# Substitutions in a nanobody designed against a BolA family protein

The target is a BolA family transcriptional regulator from Myxococcia, or possibly one domain of it.

Target sequence: MYGFIEQKLNQAFPDSQIDIRDTTGGGDHFAVEIESSAFEGKSRIEQHRMVYDALGERVGHEIHALALRTKCPS

Starting nanobody: QVQLVESGGGLVQPRGSLRLSCAASGFTYLISIVSWYRQAPGKEREMVSTIEIGDGSTNYSDSVKGRFTISRDNAKNTVYLHMNSLKPEDTAVYYCNALAGRRYPWGQGTQVTVSS

Computed backbone of the complex, before any changes:
């Protein structure tokens, strides 16, 4: 799942800075921090929805748990 | 799946206080943002407050800033809305909502009535 998350987020947010951690080592629990200019002017809810939409149907399945933080560039 | 149950609504005097609770159960591992909304009769549902689970960041609508506080008890999977200095215009059904991955469940609502 690490490679899948990396690939999908880079495709959806090509100017982003992405930190992905497999928090258990089991390939299904992740912490993701993503900074992207695409989030500027968006509500926090909208920013999170954009990330979940990029990851798609595997959220809640192969991606069993996801601790998500979104940031706008400083 | 995620279920949300609100509680703590009721009748209160102006300038009084209430604490609402939003208890989450089921598959809570994907909840990233919890929000309170309210809807008064004949009006659109409006955002009141949000809390981000990851870093505890909060946001408030202008109409409630300085009077309402959102907080979370991680051990209980419960989000609170502490309402102070209540006004008749705060009368509404209060709903909690969670962003849980690609799902966006709502609670059933709890009535808050501030007597004039």

The site comprised a helical face (Arg44, Ile45, His48, Arg49, Tyr52), a strand from Ala65 to Thr70, and the loop between them, including Glu57, Val59 and His64. Residues are numbered sequentially along each chain, not by an antibody scheme. All structures and binding effects described here were computed rather than measured.

## Step 1: Thr50Arg

Thr50, in the nanobody's CDR2, only grazed the target's Ile45. With Thr50Arg, the binder was predicted to grip the target worse than the starting design did. It could no longer be placed reliably, perhaps because a long, positive side chain suited neither the hydrophobic Ile45 nor the neighbouring Arg44. Threonine stayed.

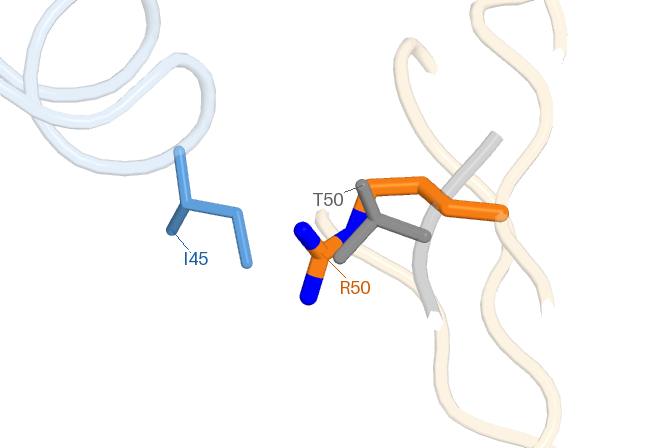
Thr50Arg beside the target's Ile45, with the old side chain in gray, the new one in orange and target residues in blue. These views use one predicted model apiece and draw its polar contacts as dashes; the text goes by what most predictions agree on, which may be fewer bonds.

## Step 2: Ser32Gly

Ser32 in CDR1 hydrogen-bonded to the target's His48 and Tyr52. Predicted affinity decreased after Ser32Gly, and the modelled binding position became uncertain. Glycine has no hydroxyl to offer those polar rings, which probably explained the loss. The substitution was dropped.

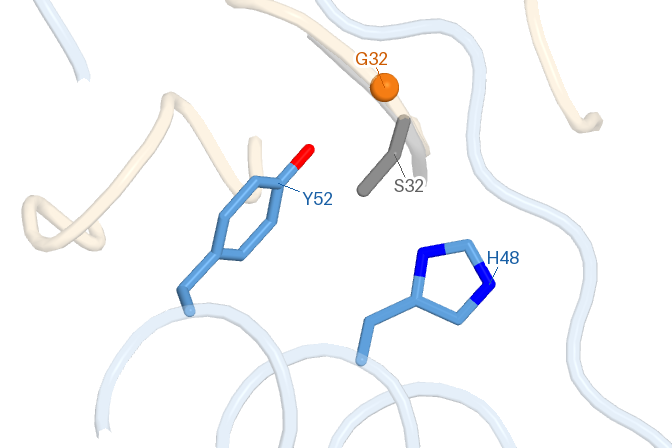
Ser32Gly with the target's His48 and Tyr52.

## Step 3: Glu52Ser

The binder's Glu52, in CDR2, lay against the target's Arg44 and formed a salt bridge with it. Computationally, the Glu52Ser binder compared favorably with the best design so far. Serine only brushed Arg44, but the binder's Asp55 now made a salt bridge to it. The smaller residue may have let the loop present a better-placed acid to the same arginine. Glu52Ser was carried forward.

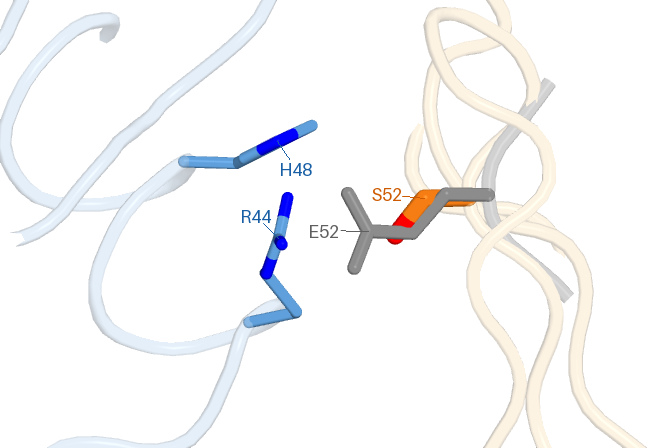
Glu52Ser with the target's Arg44 and His48.

## Step 4: Tyr29His

Tyr29 in CDR1 rested on the target's Ala65. Modelled engagement of the target was about the same after Tyr29His. Histidine kept that contact, suggesting that either flat ring could cover the small alanine. With no clear gain, tyrosine was retained.

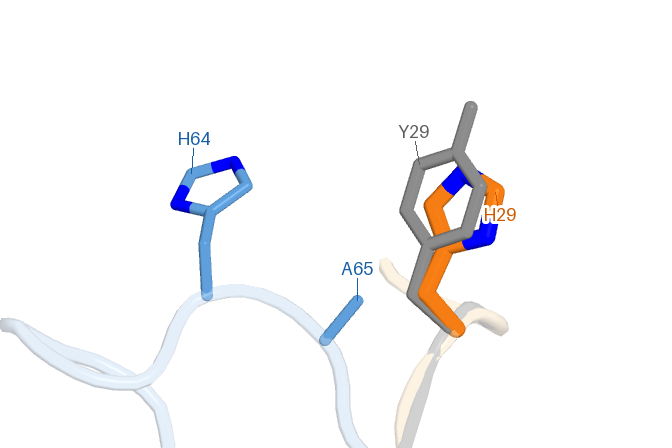
Tyr29His with the target's His64 and Ala65.

## Step 5: Leu99Phe

Leu99 in CDR3 nestled against His48, Arg49 and Tyr52 on the target's helix. When Leu99Phe was introduced into the best design so far, predicted binding was greatly weakened. No dependable complex emerged. Phenylalanine is hydrophobic too, so its larger, rigid shape was the likely problem. Leucine stayed.

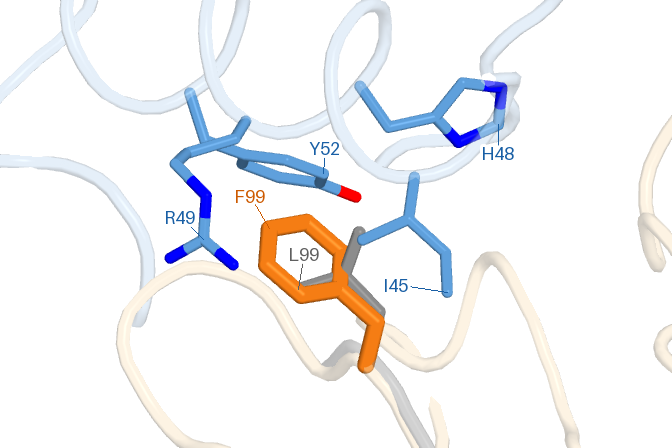
Leu99Phe with the target's Ile45, His48, Arg49 and Tyr52.

## Step 6: Tyr104Glu

By this stage, Tyr104 in CDR3 made only a glancing contact with the target's Arg49. With Tyr104Glu, the binder was expected to hold the target better. The glutamate formed a salt bridge with Arg49, apparently turning a marginal contact into a useful charge pair. It joined Glu52Ser in the best design so far.

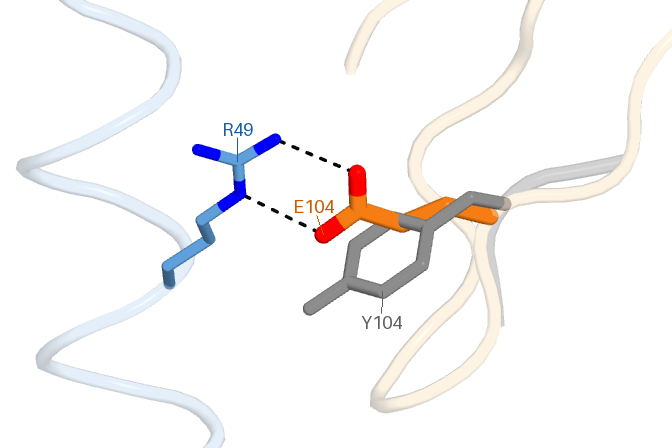
Tyr104Glu with the target's Arg49.

## Step 7: Gly101Val

Gly101 in CDR3 lightly touched the target's Tyr52 and Val59. Predicted affinity fell sharply after Gly101Val.

Valine lay against Tyr52, and contacts appeared elsewhere: the binder's Leu30 backbone with the target's Tyr52, Asp55 with Arg69, and Arg102 with Glu57. However, the binder's Phe27 left His64, Leu30 left Ala65, and Ser32 lost its hydrogen bond to Tyr52. The added bulk seemed to have shifted CDR1 off its seat, and glycine was kept.

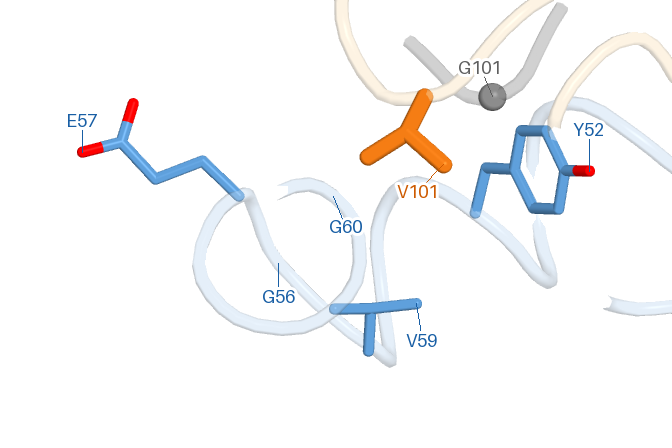
Gly101Val with the target's Tyr52, Gly56, Glu57, Val59 and Gly60.

## Step 8: Ser35Asp

Ser35 in CDR1 just reached the target's Ile45. In the calculations, the Ser35Asp binder compared very unfavorably with the best design so far. Aspartate made the same faint contact, so the contacts did not explain the drop. Burying an unpaired charge was one possible cost. Serine remained.

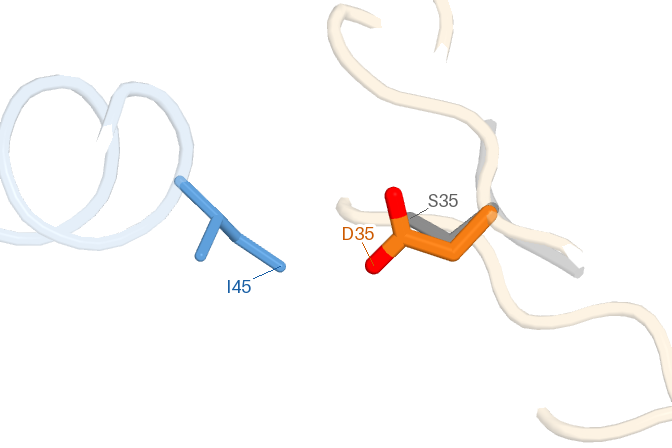
Ser35Asp with the target's Ile45.

## Step 9: Asp55Tyr

Asp55 in CDR2 formed a salt bridge with the target's Arg44 and leaned against Arg69. Predicted engagement waned markedly with Asp55Tyr.

Tyrosine still touched Arg69, and the binder's Leu30 gained a backbone hydrogen bond to the target's Tyr52. But the salt bridge was gone, as were the hydrogen bonds from the binder's Gly54 backbone to Arg69 and from its Ser57 to Arg44. The aspartate, which was retained, had probably organized this whole polar network.

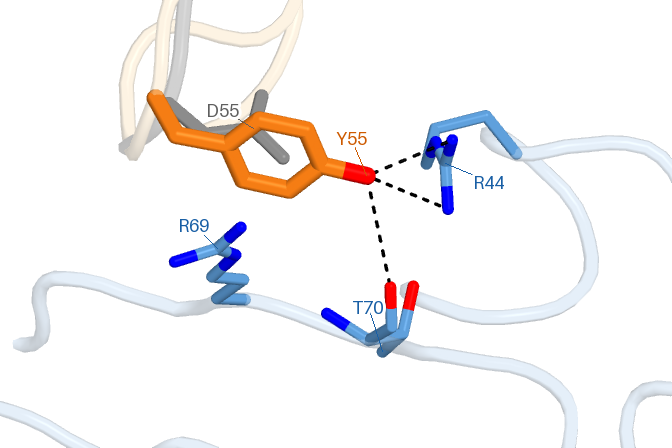
Asp55Tyr with the target's Arg44, Arg69 and Thr70.

## Step 10: Ser52Tyr

The binder's Ser52, introduced earlier, sat just within reach of the target's Arg44. When Ser52Tyr was introduced, computed binding was much weaker, and the nanobody had no well-defined position on the target. Serine had now outperformed both glutamate and tyrosine, suggesting that space here was limited. It was kept.

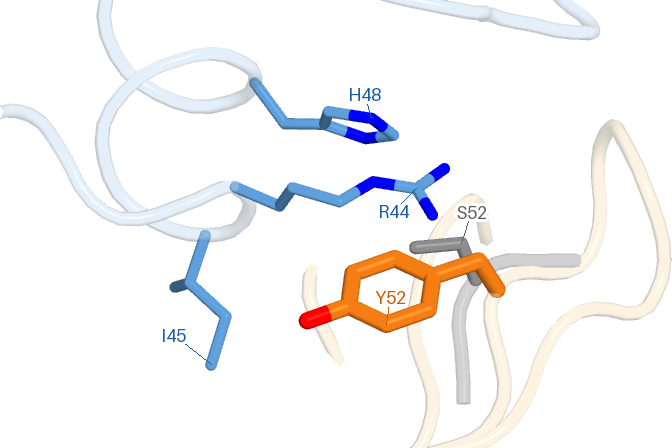
Ser52Tyr in the binder with the target's Arg44, Ile45 and His48.

## Step 11: Gly101Leu

Gly101 still skimmed the target's Tyr52 and Val59. With Gly101Leu, the binder was predicted to grip less well than the best design so far.

Leucine pressed against both residues, and the binder's Leu30 backbone and Arg102 again picked up the target's Tyr52 and Glu57, respectively. Yet Phe27 lost His64, and Leu30 lost Val59 and Ala65. As with valine, filling this space appeared to displace CDR1. The milder penalty may have reflected the survival of Ser32's hydrogen bonds. Glycine stayed.

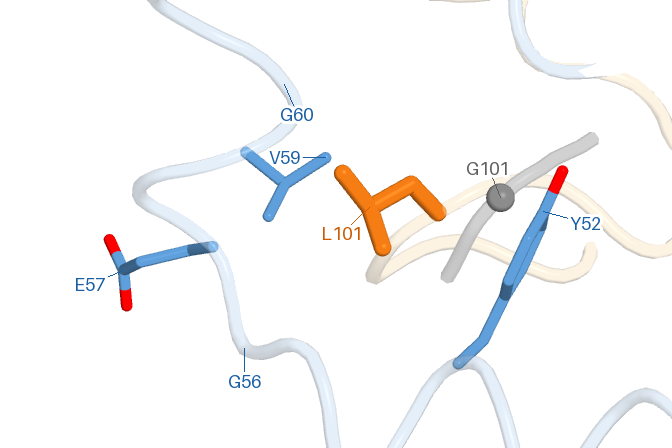
Gly101Leu with the target's Tyr52, Gly56, Glu57, Val59 and Gly60.

## Step 12: Ile33Phe

Ile33 in CDR1 fitted against the target's Arg44, Ile45 and His48. Modelled affinity decreased steeply after Ile33Phe, and no trustworthy arrangement of the complex was found. The ring was probably too large for a spot that isoleucine already filled, and the substitution was discarded.

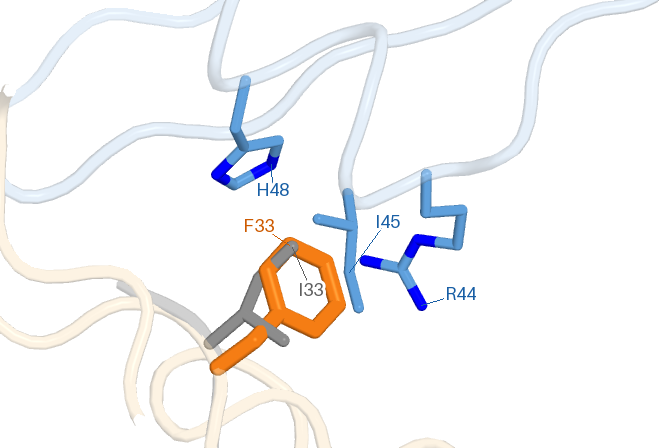
Ile33Phe with the target's Arg44, Ile45 and His48.

## Step 13: Leu99Asn

Leu99 remained in contact with the target's His48, Arg49 and Tyr52. Computationally, the Leu99Asn binder fared far worse than the best design so far and could not be positioned with confidence. Asparagine is close to leucine in size but polar, so nonpolar surface seemed to matter here as well as shape. Leucine was retained.

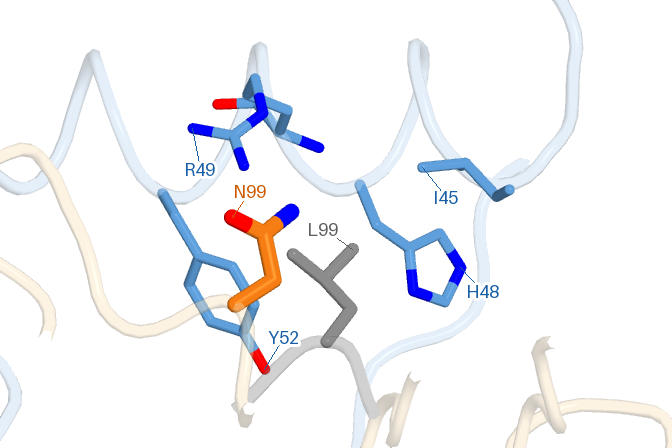
Leu99Asn with the target's Ile45, His48, Arg49 and Tyr52.

## Step 14: Gly54Phe

Gly54 in CDR2 made a backbone hydrogen bond to the target's Arg69. Predicted engagement intensified greatly with Gly54Phe. In place of that bond, the phenylalanine lay across Ala67 and Leu68 on the target's strand. Covering this nonpolar patch, which glycine had no side chain to reach, probably more than repaid the exchange. Gly54Phe was carried forward with Glu52Ser and Tyr104Glu.

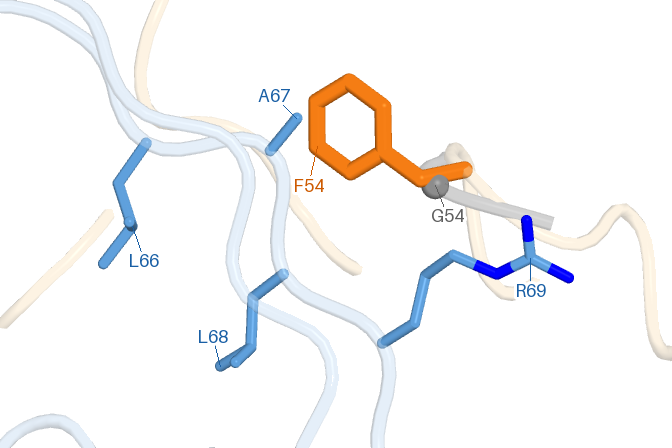
Gly54Phe with the target's Leu66, Ala67, Leu68 and Arg69.

## Step 15: Ser32Arg

Ser32 still hydrogen-bonded to the target's His48 and Tyr52. When Ser32Arg was introduced into the best design so far, predicted binding was severely weakened, and no credible binding position remained. Arginine can form hydrogen bonds but was probably far too long. Together with the glycine result, this pointed to a need for a small polar group, and serine stayed.

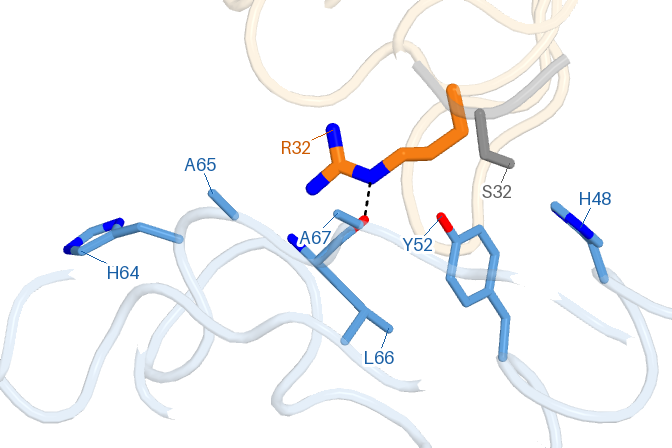
Ser32Arg with the target's His48, Tyr52, His64, Ala65, Leu66 and Ala67.

## Step 16: Leu99Ala

In this background, Leu99 contacted the target's Ile45 as well as His48, Arg49 and Tyr52. With Leu99Ala, the binder was predicted to hold the target far worse, and its placement became unreliable. Alanine presumably left a gap against the helix. Larger, polar and smaller replacements had all fallen short of leucine, which was kept.

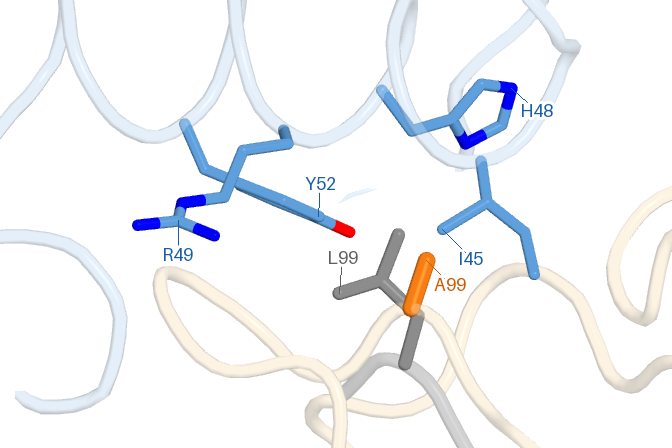
Leu99Ala with the target's Ile45, His48, Arg49 and Tyr52.

## The design with Glu52Ser, Gly54Phe and Tyr104Glu

The best design overall carried these three substitutions. It was predicted to bind far better than the starting nanobody, and its interface was modelled with confidence.

Final sequence: QVQLVESGGGLVQPRGSLRLSCAASGFTYLISIVSWYRQAPGKEREMVSTISIFDGSTNYSDSVKGRFTISRDNAKNTVYLHMNSLKPEDTAVYYCNALAGRREPWGQGTQVTVSS

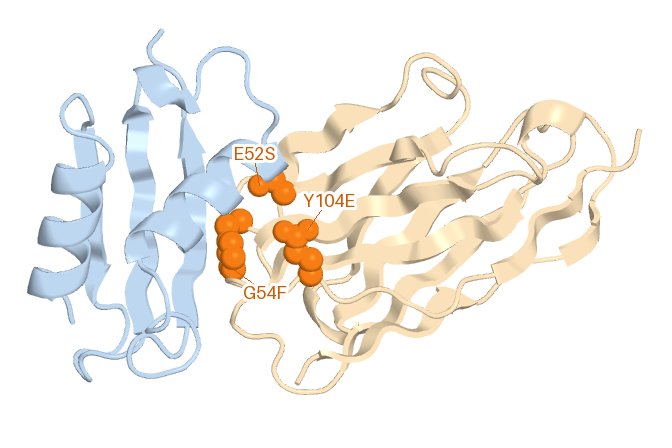
The final complex, with the target in pale blue, the binder in pale orange and the side chains that differ from the start as orange spheres.

## What this target wants from a binder

The predictions favored a closely fitted core against the target's helix. The binder's Ile33 and Leu99 supplied medium-sized aliphatic side chains around Ile45 and His48, while its Ser32 offered a small hydroxyl to the target's His48 and Tyr52.

Around that core, they favored acids facing the target's arginines: Asp55, supported by Ser57, for Arg44, and Glu104 for Arg49. They also favored an aromatic ring at binder position 54, over the target's Ala67 and Leu68. The binder's Phe27 and Leu30 covered His64, Val59 and Ala65, and position 29 accepted tyrosine or histidine. Its Arg102 lay along the target's Tyr52, Gly56 and Glu57, though it was never varied.

The models disfavored aromatic bulk at binder positions 33, 52 and 99, a small or polar residue at 99, and replacement of Ser32 or Asp55. They also argued against arginine at 50 and aspartate at 35, both near the target's Ile45. Position 101 did best as glycine, since the contacts gained by larger side chains came at the expense of those made by CDR1.